Q: A tyrosine sits on one of the helices of this target, a bAvd-like domain-containing protein from Planctomycetota. How does a nanobody meet it?
Target: MAKPTDPPVVLIKWYDFTKWLLDRVDGFPKNQRFIFGQRLTDHALDILELLVEAAYSRRKSDLLATANRKIEMLRWLLRLAQERNLLSGKQYEFSCRGVTECGRMVGGWWKQSSSKESVGDAPPQTSV
Starting nanobody: EVQLVESGGGLVQAGGSLRLSCVASGISFDGSYNAWYRQPPGNERDWVATILKSYTRYADSVKGRFTVSRDNAKNTLYLQMNSLEPEDTATYYCWDLAEGIWGQGTLVTVSS

Modelled complex:
Amino acid sequence: MAKPTDPPVVLIKWYDFTKWLLDRVDGFPKNQRFIFGQRLTDHALDILELLVEAAYSRRKSDLLATANRKIEMLRWLLRLAQERNLLSGKQYEFSCRGVTECGRMVGGWWKQSSSKESVGDAPPQTSV
Amino acid sequence: EVQLVESGGGLVQAGGSLRLSCVASGISFDGSYNAWYRQPPGNERDWVATILKSYTRYADSVKGRFTVSRDNAKNTLYLQMNSLEPEDTATYYCWDLAEGIWGQGTLVTVSS
Repeated sequence: MAKPTDPPVVLIKWYDFTKWLLDRVDGFPKNQRFIFGQRLTDHALDILELLVEAAYSRRKSDLLATANRKIEMLRWLLRLAQERNLLSGKQYEFSCRGVTECGRMVGGWWKQSSSKESVGDAPPQTSV
Repeated sequence: EVQLVESGGGLVQAGGSLRLSCVASGISFDGSYNAWYRQPPGNERDWVATILKSYTRYADSVKGRFTVSRDNAKNTLYLQMNSLEPEDTATYYCWDLAEGIWGQGTLVTVSS
């Protein structure tokens, strides 16, 4: 049996970003947590779940495409959160950097998983 | 050494209840992304429930019947399973995202 592989880097980064975001939402006024806060947390957790499934599934392309679309929606939700004074300007800037970094990684992973190959889902070959 | 050990499985009649436990050693569950999965006989592992901090998520097939919880002082993850149905028969696994590790599983059999 092959050894278990470490989680993909983007999964760990999104996991860390999600934990940060949940802490921010926990600080929202109570009346905002159940309306706007829930939308933020649902998107972040949906994306995390998609990335977990993609890490351990042979059919990655649709999962990563969906994750990418949800990341784009989350950018808009974060902008709205800042405009409603639910995130400070510095918190919003931090969130933009985190989402942009992870978005680039998901996009790259998606292109790699969908590029021209439909020849099985075998692991990448190692060659010297 | 990092280990996850599940317990609490067994045979139960349809409509019954069981509570599964997963005890971690070598890692802390506090603030972690932990999940329950299940593998029905002859099938792939399916996601059941997730807990991250105080936030919980459930597969549609178990919503309203199953509850995931965690006792950080005991370093233990729980799955309360109510209104069990024969299709809930599976080996149930505890999972930790940060370490990428699984427990050995505990068998739940639901008879009609």

A: With sequential numbering along each chain, that is the target's Y15, touched by binder Y33 and L97. Nearby, the target offers hydrophobic L22, L45, L48 and V52, and acidic D23, D46 and E49. Structures and outcomes here are computed, with each swap's effect inferred from a predicted complex and never measured. Swaps are always in the binder, and each mutant is compared with the reference, the best design so far.

Q: Is the mutant with S32L, K53I and R57N a downgrade from the start?

A: Yes, a large predicted downgrade, with no reliable pose. In the reference, binder K53 pairs with target D23, and binder R57 with target D46 and E49. Uncharged replacements cannot form these salt bridges, a likely cost, though S32L may contribute.

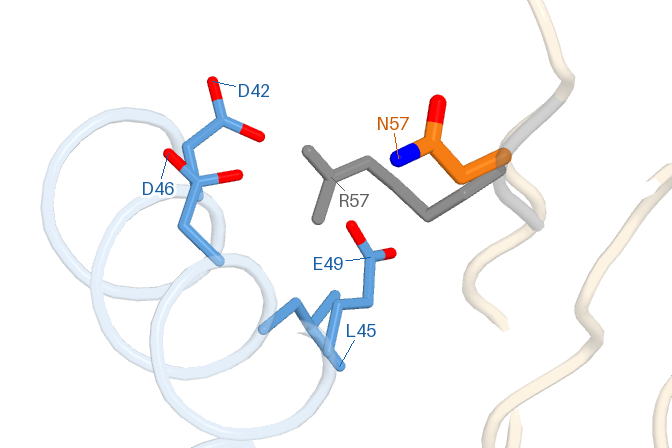
R57N near target D42, L45, D46 and E49, with the old side chain gray, the new one orange and target residues blue. These views use one predicted model apiece and draw its polar contacts as dashes; the text counts only contacts that most of the models share.

Q: With L52T, Y55T and L97N, would the binder lose grip?

A: Yes, its predicted grip loosens greatly, and no clear pose emerges. Binder L52 originally rests on target K19 and L22, binder Y55 on target T41 and L45, and binder L97 on target L11, Y15 and L48. Small polar replacements probably cover these largely hydrophobic surfaces poorly.

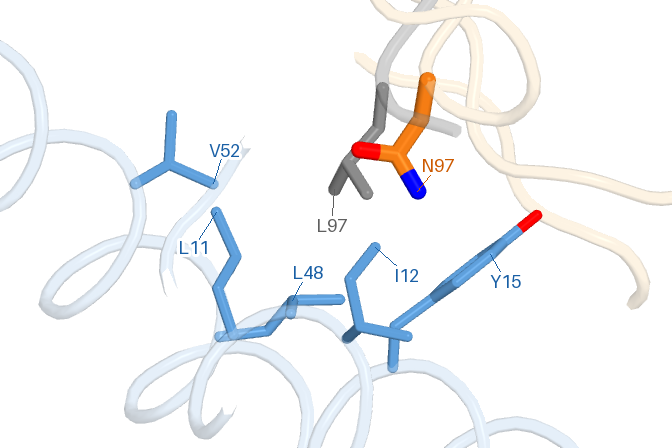
L97N near target L11, Y15 and L48.

Q: Can L52R, K53Q and Y55L be regarded as beneficial?

A: No, they are predicted to be very detrimental, leaving the placement uncertain. Arginine brings positive charge toward target K19 and L22, while glutamine forfeits the salt bridge to target D23. Either could hurt, and the share of Y55L is unknown.

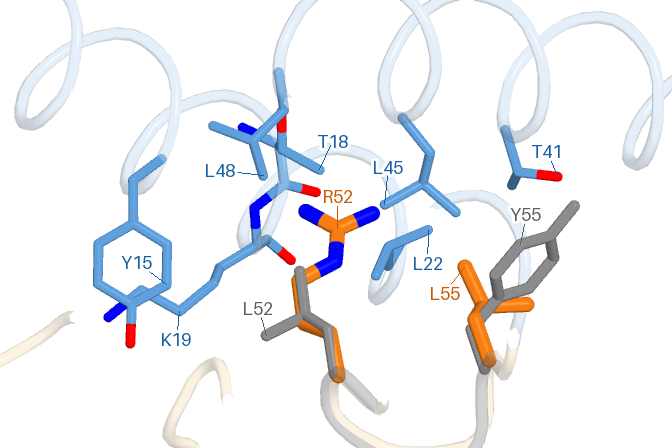
L52R and Y55L near target K19, L22, T41 and L45.

Q: Are Y33H, W95Y and L97A deleterious to binding?

A: Yes, strongly so in the prediction, which settles on no pose. Binder Y33 and L97 normally cover target Y15 and L48, and binder W95 covers target V52 and Y56. Every replacement is smaller, suggesting too little packing remains.

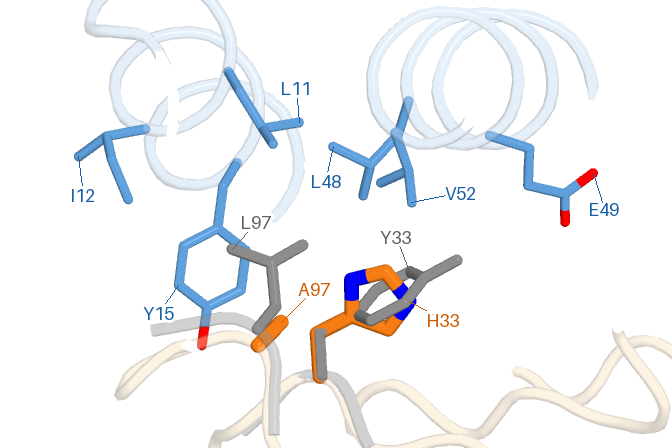
Y33H and L97A near target Y15, L48 and V52.

Q: Is the mutant with Y33I and L97D a better binder?

A: No, it is predicted to be far poorer, without a dependable pose. Isoleucine removes a ring from target Y15 and L48, and aspartate puts a charge where leucine meets them. Burying that charge would probably be costly.

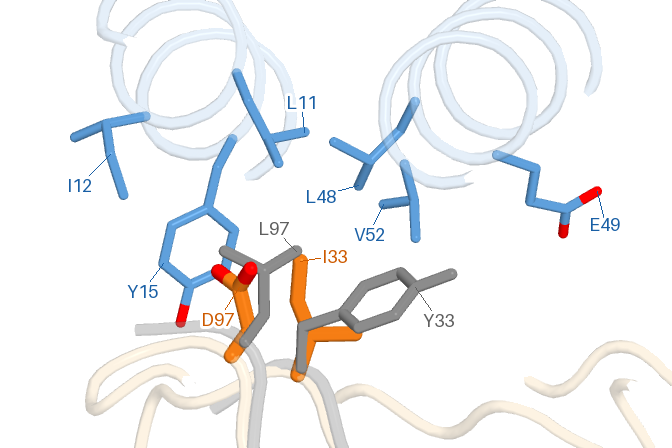
L97D and Y33I near target L11, Y15 and L48.

Q: Should Y33W with L52P count as a downgrade?

A: Yes, a steep predicted one, with the docking unresolved. Tryptophan may crowd the tyrosine's spot against target Y15 and L48, while proline may distort the CDR2 loop where it meets target L22.

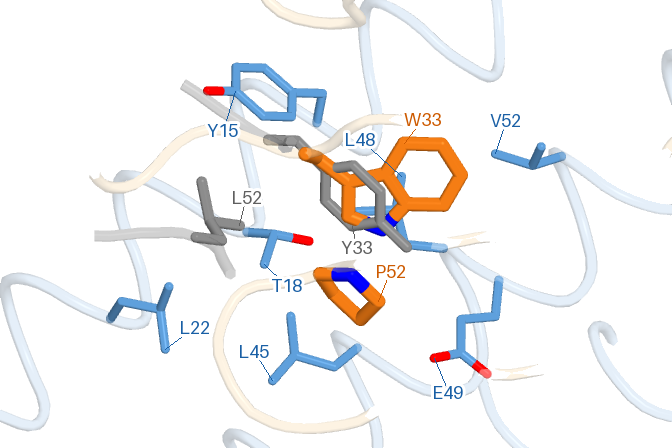
Y33W and L52P near target Y15, L22 and L48.

Q: Would G31L and Y33Q loosen the grip?

A: Yes, the modelled grip loosens sharply, and no pose is trustworthy. Binder G31 only grazes target Y15 and K19, so leucine might not fit there. Glutamine also gives up the aromatic face that binder Y33 lays against the target.

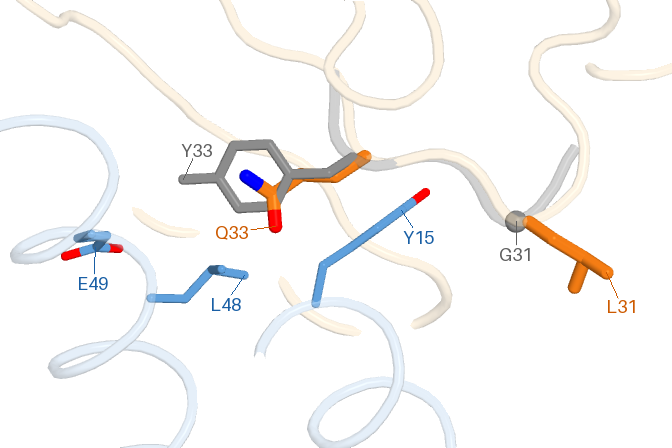
Y33Q and G31L near target Y15, L48 and E49.

Q: Do S32D, Y33F and K53Y help engage the target?

A: No, they are computed to be highly detrimental, with no convincing pose. Phenylalanine keeps the ring, so the likelier causes are the missing charge opposite target D23 or the new acid near target Y15.

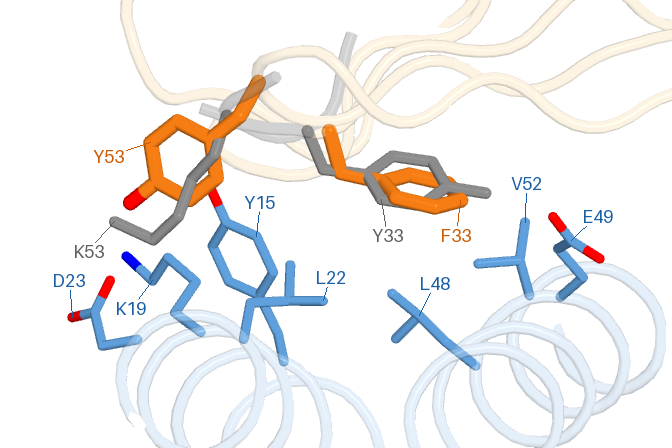
Y33F and K53Y near target Y15, K19, D23 and L48.

Q: Is F29L with G100Q deleterious?

A: No, the pair is predicted to be advantageous and becomes the reference. Binder G100 has no lasting contact, whereas glutamine reaches target P7 and hydrogen-bonds to target Y56. Binder position 29 stays off the target, so the longer polar side chain at 100 is the likelier contributor.

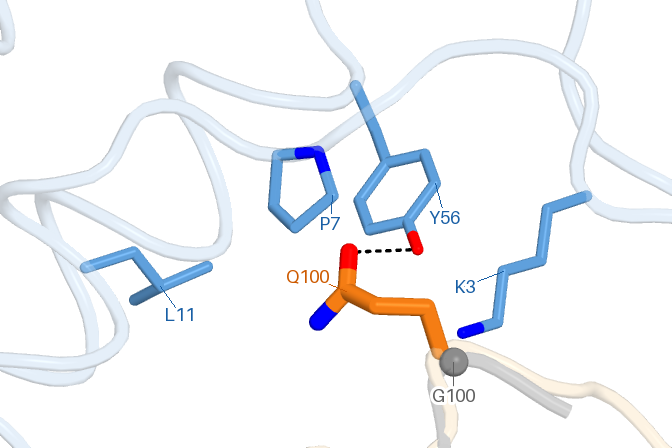
G100Q near target P7, L11 and Y56.

Q: Do L52T, K53Y and R57K make a better binder than this reference?

A: No, a much poorer one by prediction, with no settled pose. Threonine offers target L22 less hydrophobic surface, and tyrosine cannot salt-bridge to target D23. Lysine retains the charge but may span target D46 and E49 less well than arginine.

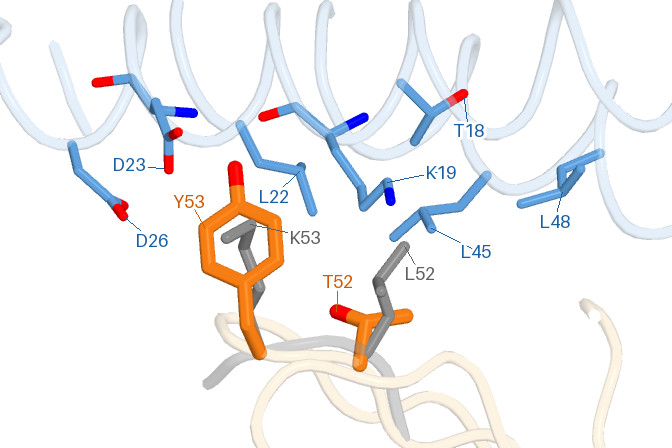
K53Y and L52T near target K19, L22 and D23.

Q: Are T50S, R57Y and L97F a downgrade?

A: Yes, a major predicted downgrade, and the pose shifts. Binder Y57 lies against target D42 and D46 without arginine's salt bridges, binder F97 loses target L48, and binder Y33 loses its backbone hydrogen bond to target Y15. Binder position 50 still only brushes target E49. A new salt bridge from binder E44 to target R59 apparently cannot compensate.

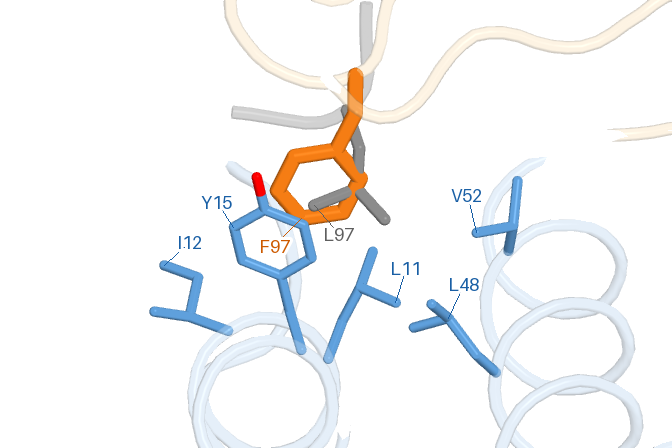
L97F near target L11, Y15 and L48.

Q: Would L52E and E99G cost the binder its grip?

A: Yes, the expected grip is far looser, and the placement is unclear. Binder E99 makes no lasting contact, so suspicion falls on the acid replacing leucine against target L22, although glycine could also make CDR3 floppier.

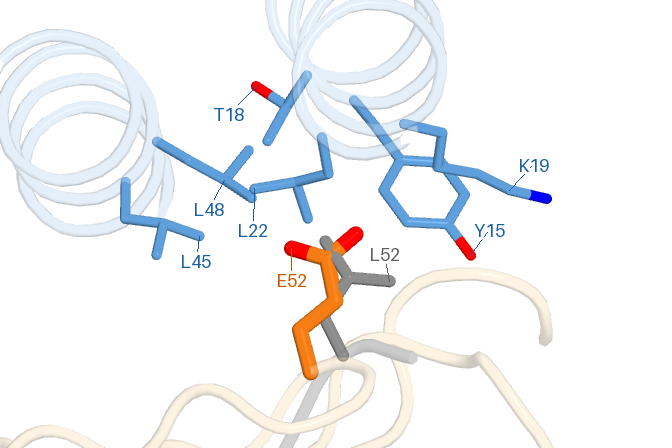
L52E near target Y15, K19 and L22.

Q: Are K53R, Y55L and A98P beneficial?

A: Yes, they are predicted to be beneficial, and all are carried forward. Binder R53 keeps the salt bridge to target D23, and binder P98 presses on target Y15, which alanine only skims. Binder L55 retains target L22 but gives up T41, L45 and a hydrogen bond to D26.

The pose shifts too: binder E44 gains a hydrogen bond to target S57, binder Y33 loses its bond to target Y15, and binder Q100 leaves target P7. Proline's packing and stiffness may outweigh the losses, but no swap is isolated.

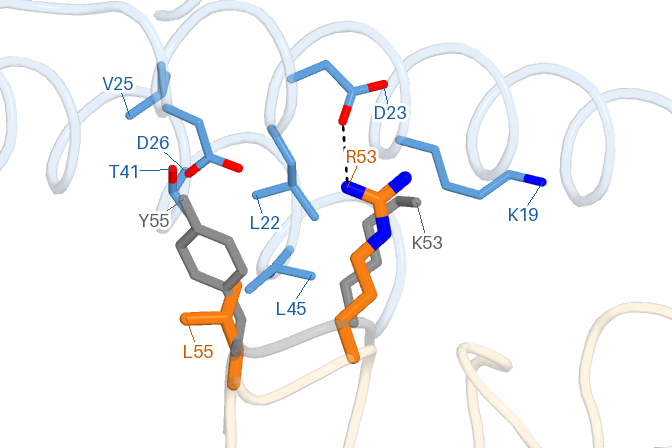
Y55L and K53R near target K19, L22, D23 and D26.

Q: Are G31P, W95V and L97F deleterious?

A: Yes, severely so in the model. Binder V95 loses tryptophan's hold on target V52 and Y56. Binder F97 trades target L48 for L11, V52 and a backbone hydrogen bond to Y15, while binder P31 remains marginal. Binder L55 and Q100 regain contacts, but seemingly too little to replace the large ring.

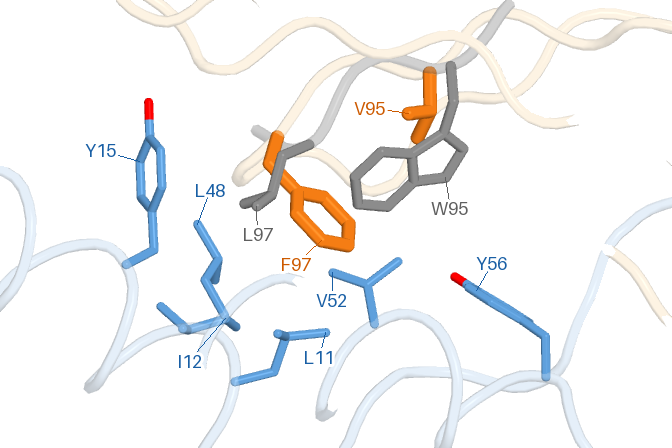
L97F and W95V near target Y15, L48, V52 and Y56.

Q: Is the mutant with R53Y and I101D the better binder?

A: No, it is predicted to be much poorer. Binder Y53 lies against target K19 and L22 but loses the salt bridge to D23, suggesting that packing cannot replace charge here. Binder position 101 stays off the target, though aspartate could act indirectly.

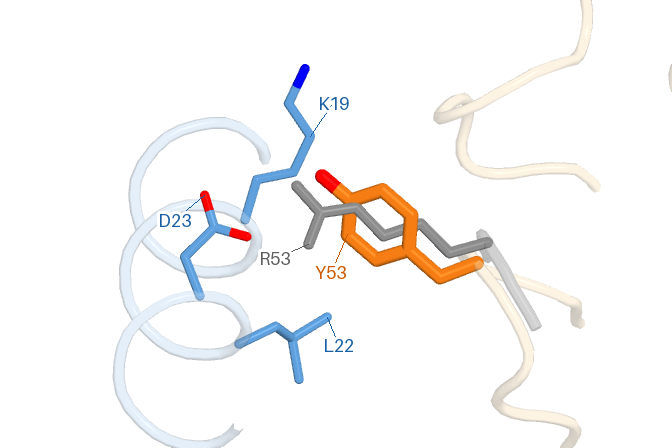
R53Y near target K19, L22 and D23.

Q: Do D30E, S32T and L52I amount to a downgrade?

A: No, a predicted upgrade, and this becomes the reference. Binder L52 touches target L22, whereas isoleucine, branching closer to the backbone, also reaches target Y15. That may explain the gain, since binder position 30 stays clear and position 32 still only grazes target Y15.

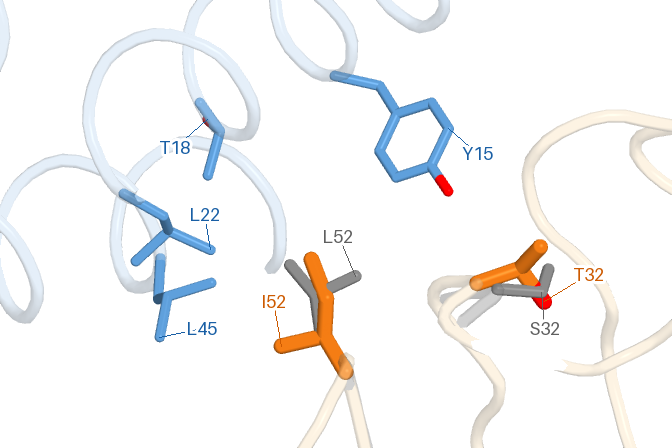
L52I and S32T near target Y15, T18 and L22.

Q: Would I52L with P98L lose grip?

A: Yes, the predicted grip loosens. Binder position 52 keeps target L22 but lets go of Y15. Binder L98 still touches target Y15, so any cost there may come from losing proline's rigidity.

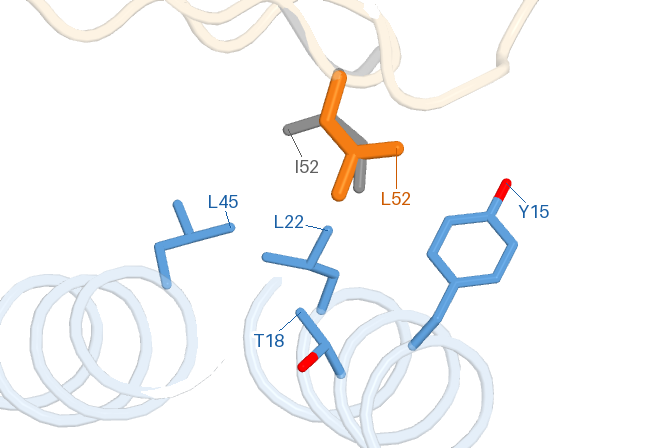
I52L near target Y15, L22 and L45.

Q: Can Y33F, I52L and E99S be called beneficial?

A: No, together they are predicted to be inconsequential, so the reference stays. Binder F33 keeps target Y15 and L48 and adds E49, but lacks the backbone hydrogen bond to Y15 that binder Y33 has regained in the reference. Binder L52 again loses target Y15, and binder position 99 stays clear.

Elsewhere, binder E44 pairs with target R58 and binder L97 reaches target L11, perhaps offsetting the losses. The tyrosine's hydroxyl appears dispensable in this setting.

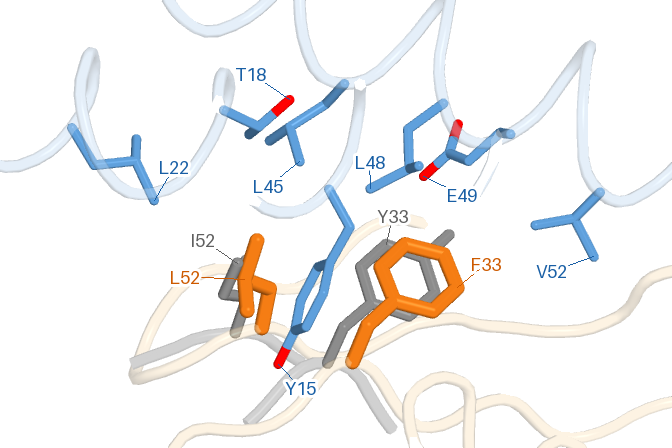
Y33F and I52L near target Y15, L22, L48 and E49.

Q: Are R53K and P98K deleterious?

A: Yes, markedly so by prediction. Binder K53 retains the salt bridge to target D23 but not arginine's packing on K19 and L22. Binder K98 leaves target Y15 and only brushes I12. Lysine at 53 serves in earlier references, which points tentatively to P98K.

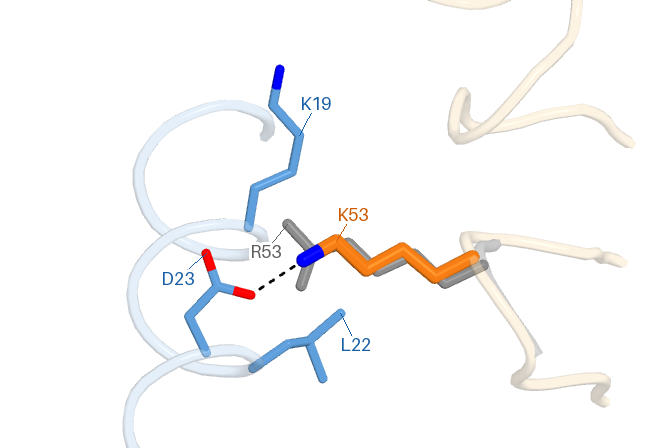
R53K near target K19, L22 and D23.

Q: Which design is best overall?

A: The one carrying F29L, D30E, S32T, L52I, K53R, Y55L, A98P and G100Q, predicted with a confident interface to bind far better than the start.
Final nanobody: EVQLVESGGGLVQAGGSLRLSCVASGISLEGTYNAWYRQPPGNERDWVATIIRSLTRYADSVKGRFTVSRDNAKNTLYLQMNSLEPEDTATYYCWDLPEQIWGQGTLVTVSS

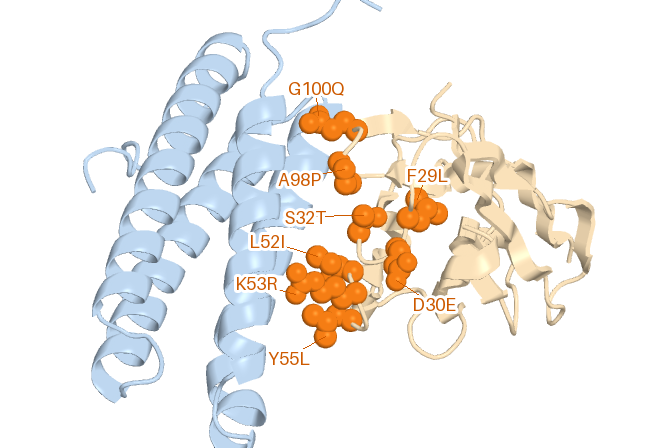
The final complex, with the target pale blue, the binder pale orange and side chains that differ from the start as orange spheres.

Q: What does this target want from a binder?

A: The predictions favor hydrophobic packing around target Y15: tyrosine or phenylalanine at binder position 33, isoleucine at 52, leucine at 97 and proline at 98. Binder I52 and L55 cover target L22. Positive side chains suit the acids, with binder R53 meeting target D23 and binder R57 meeting target D42, D46 and E49.

Binder W95 supplies a large ring for target V52 and Y56, and binder Q100 adds a hydrogen bond to the backbone of target P8. From the framework, binder W47 rests on target E49 and binder W102 on target Y56.

The predictions disfavor polar or charged side chains at binder positions 52 and 97, phenylalanine at 97, lysine at 98, a smaller residue at 95, and losing the positive charge at 53 or 57. Because every mutant combines swaps, these preferences remain inferences.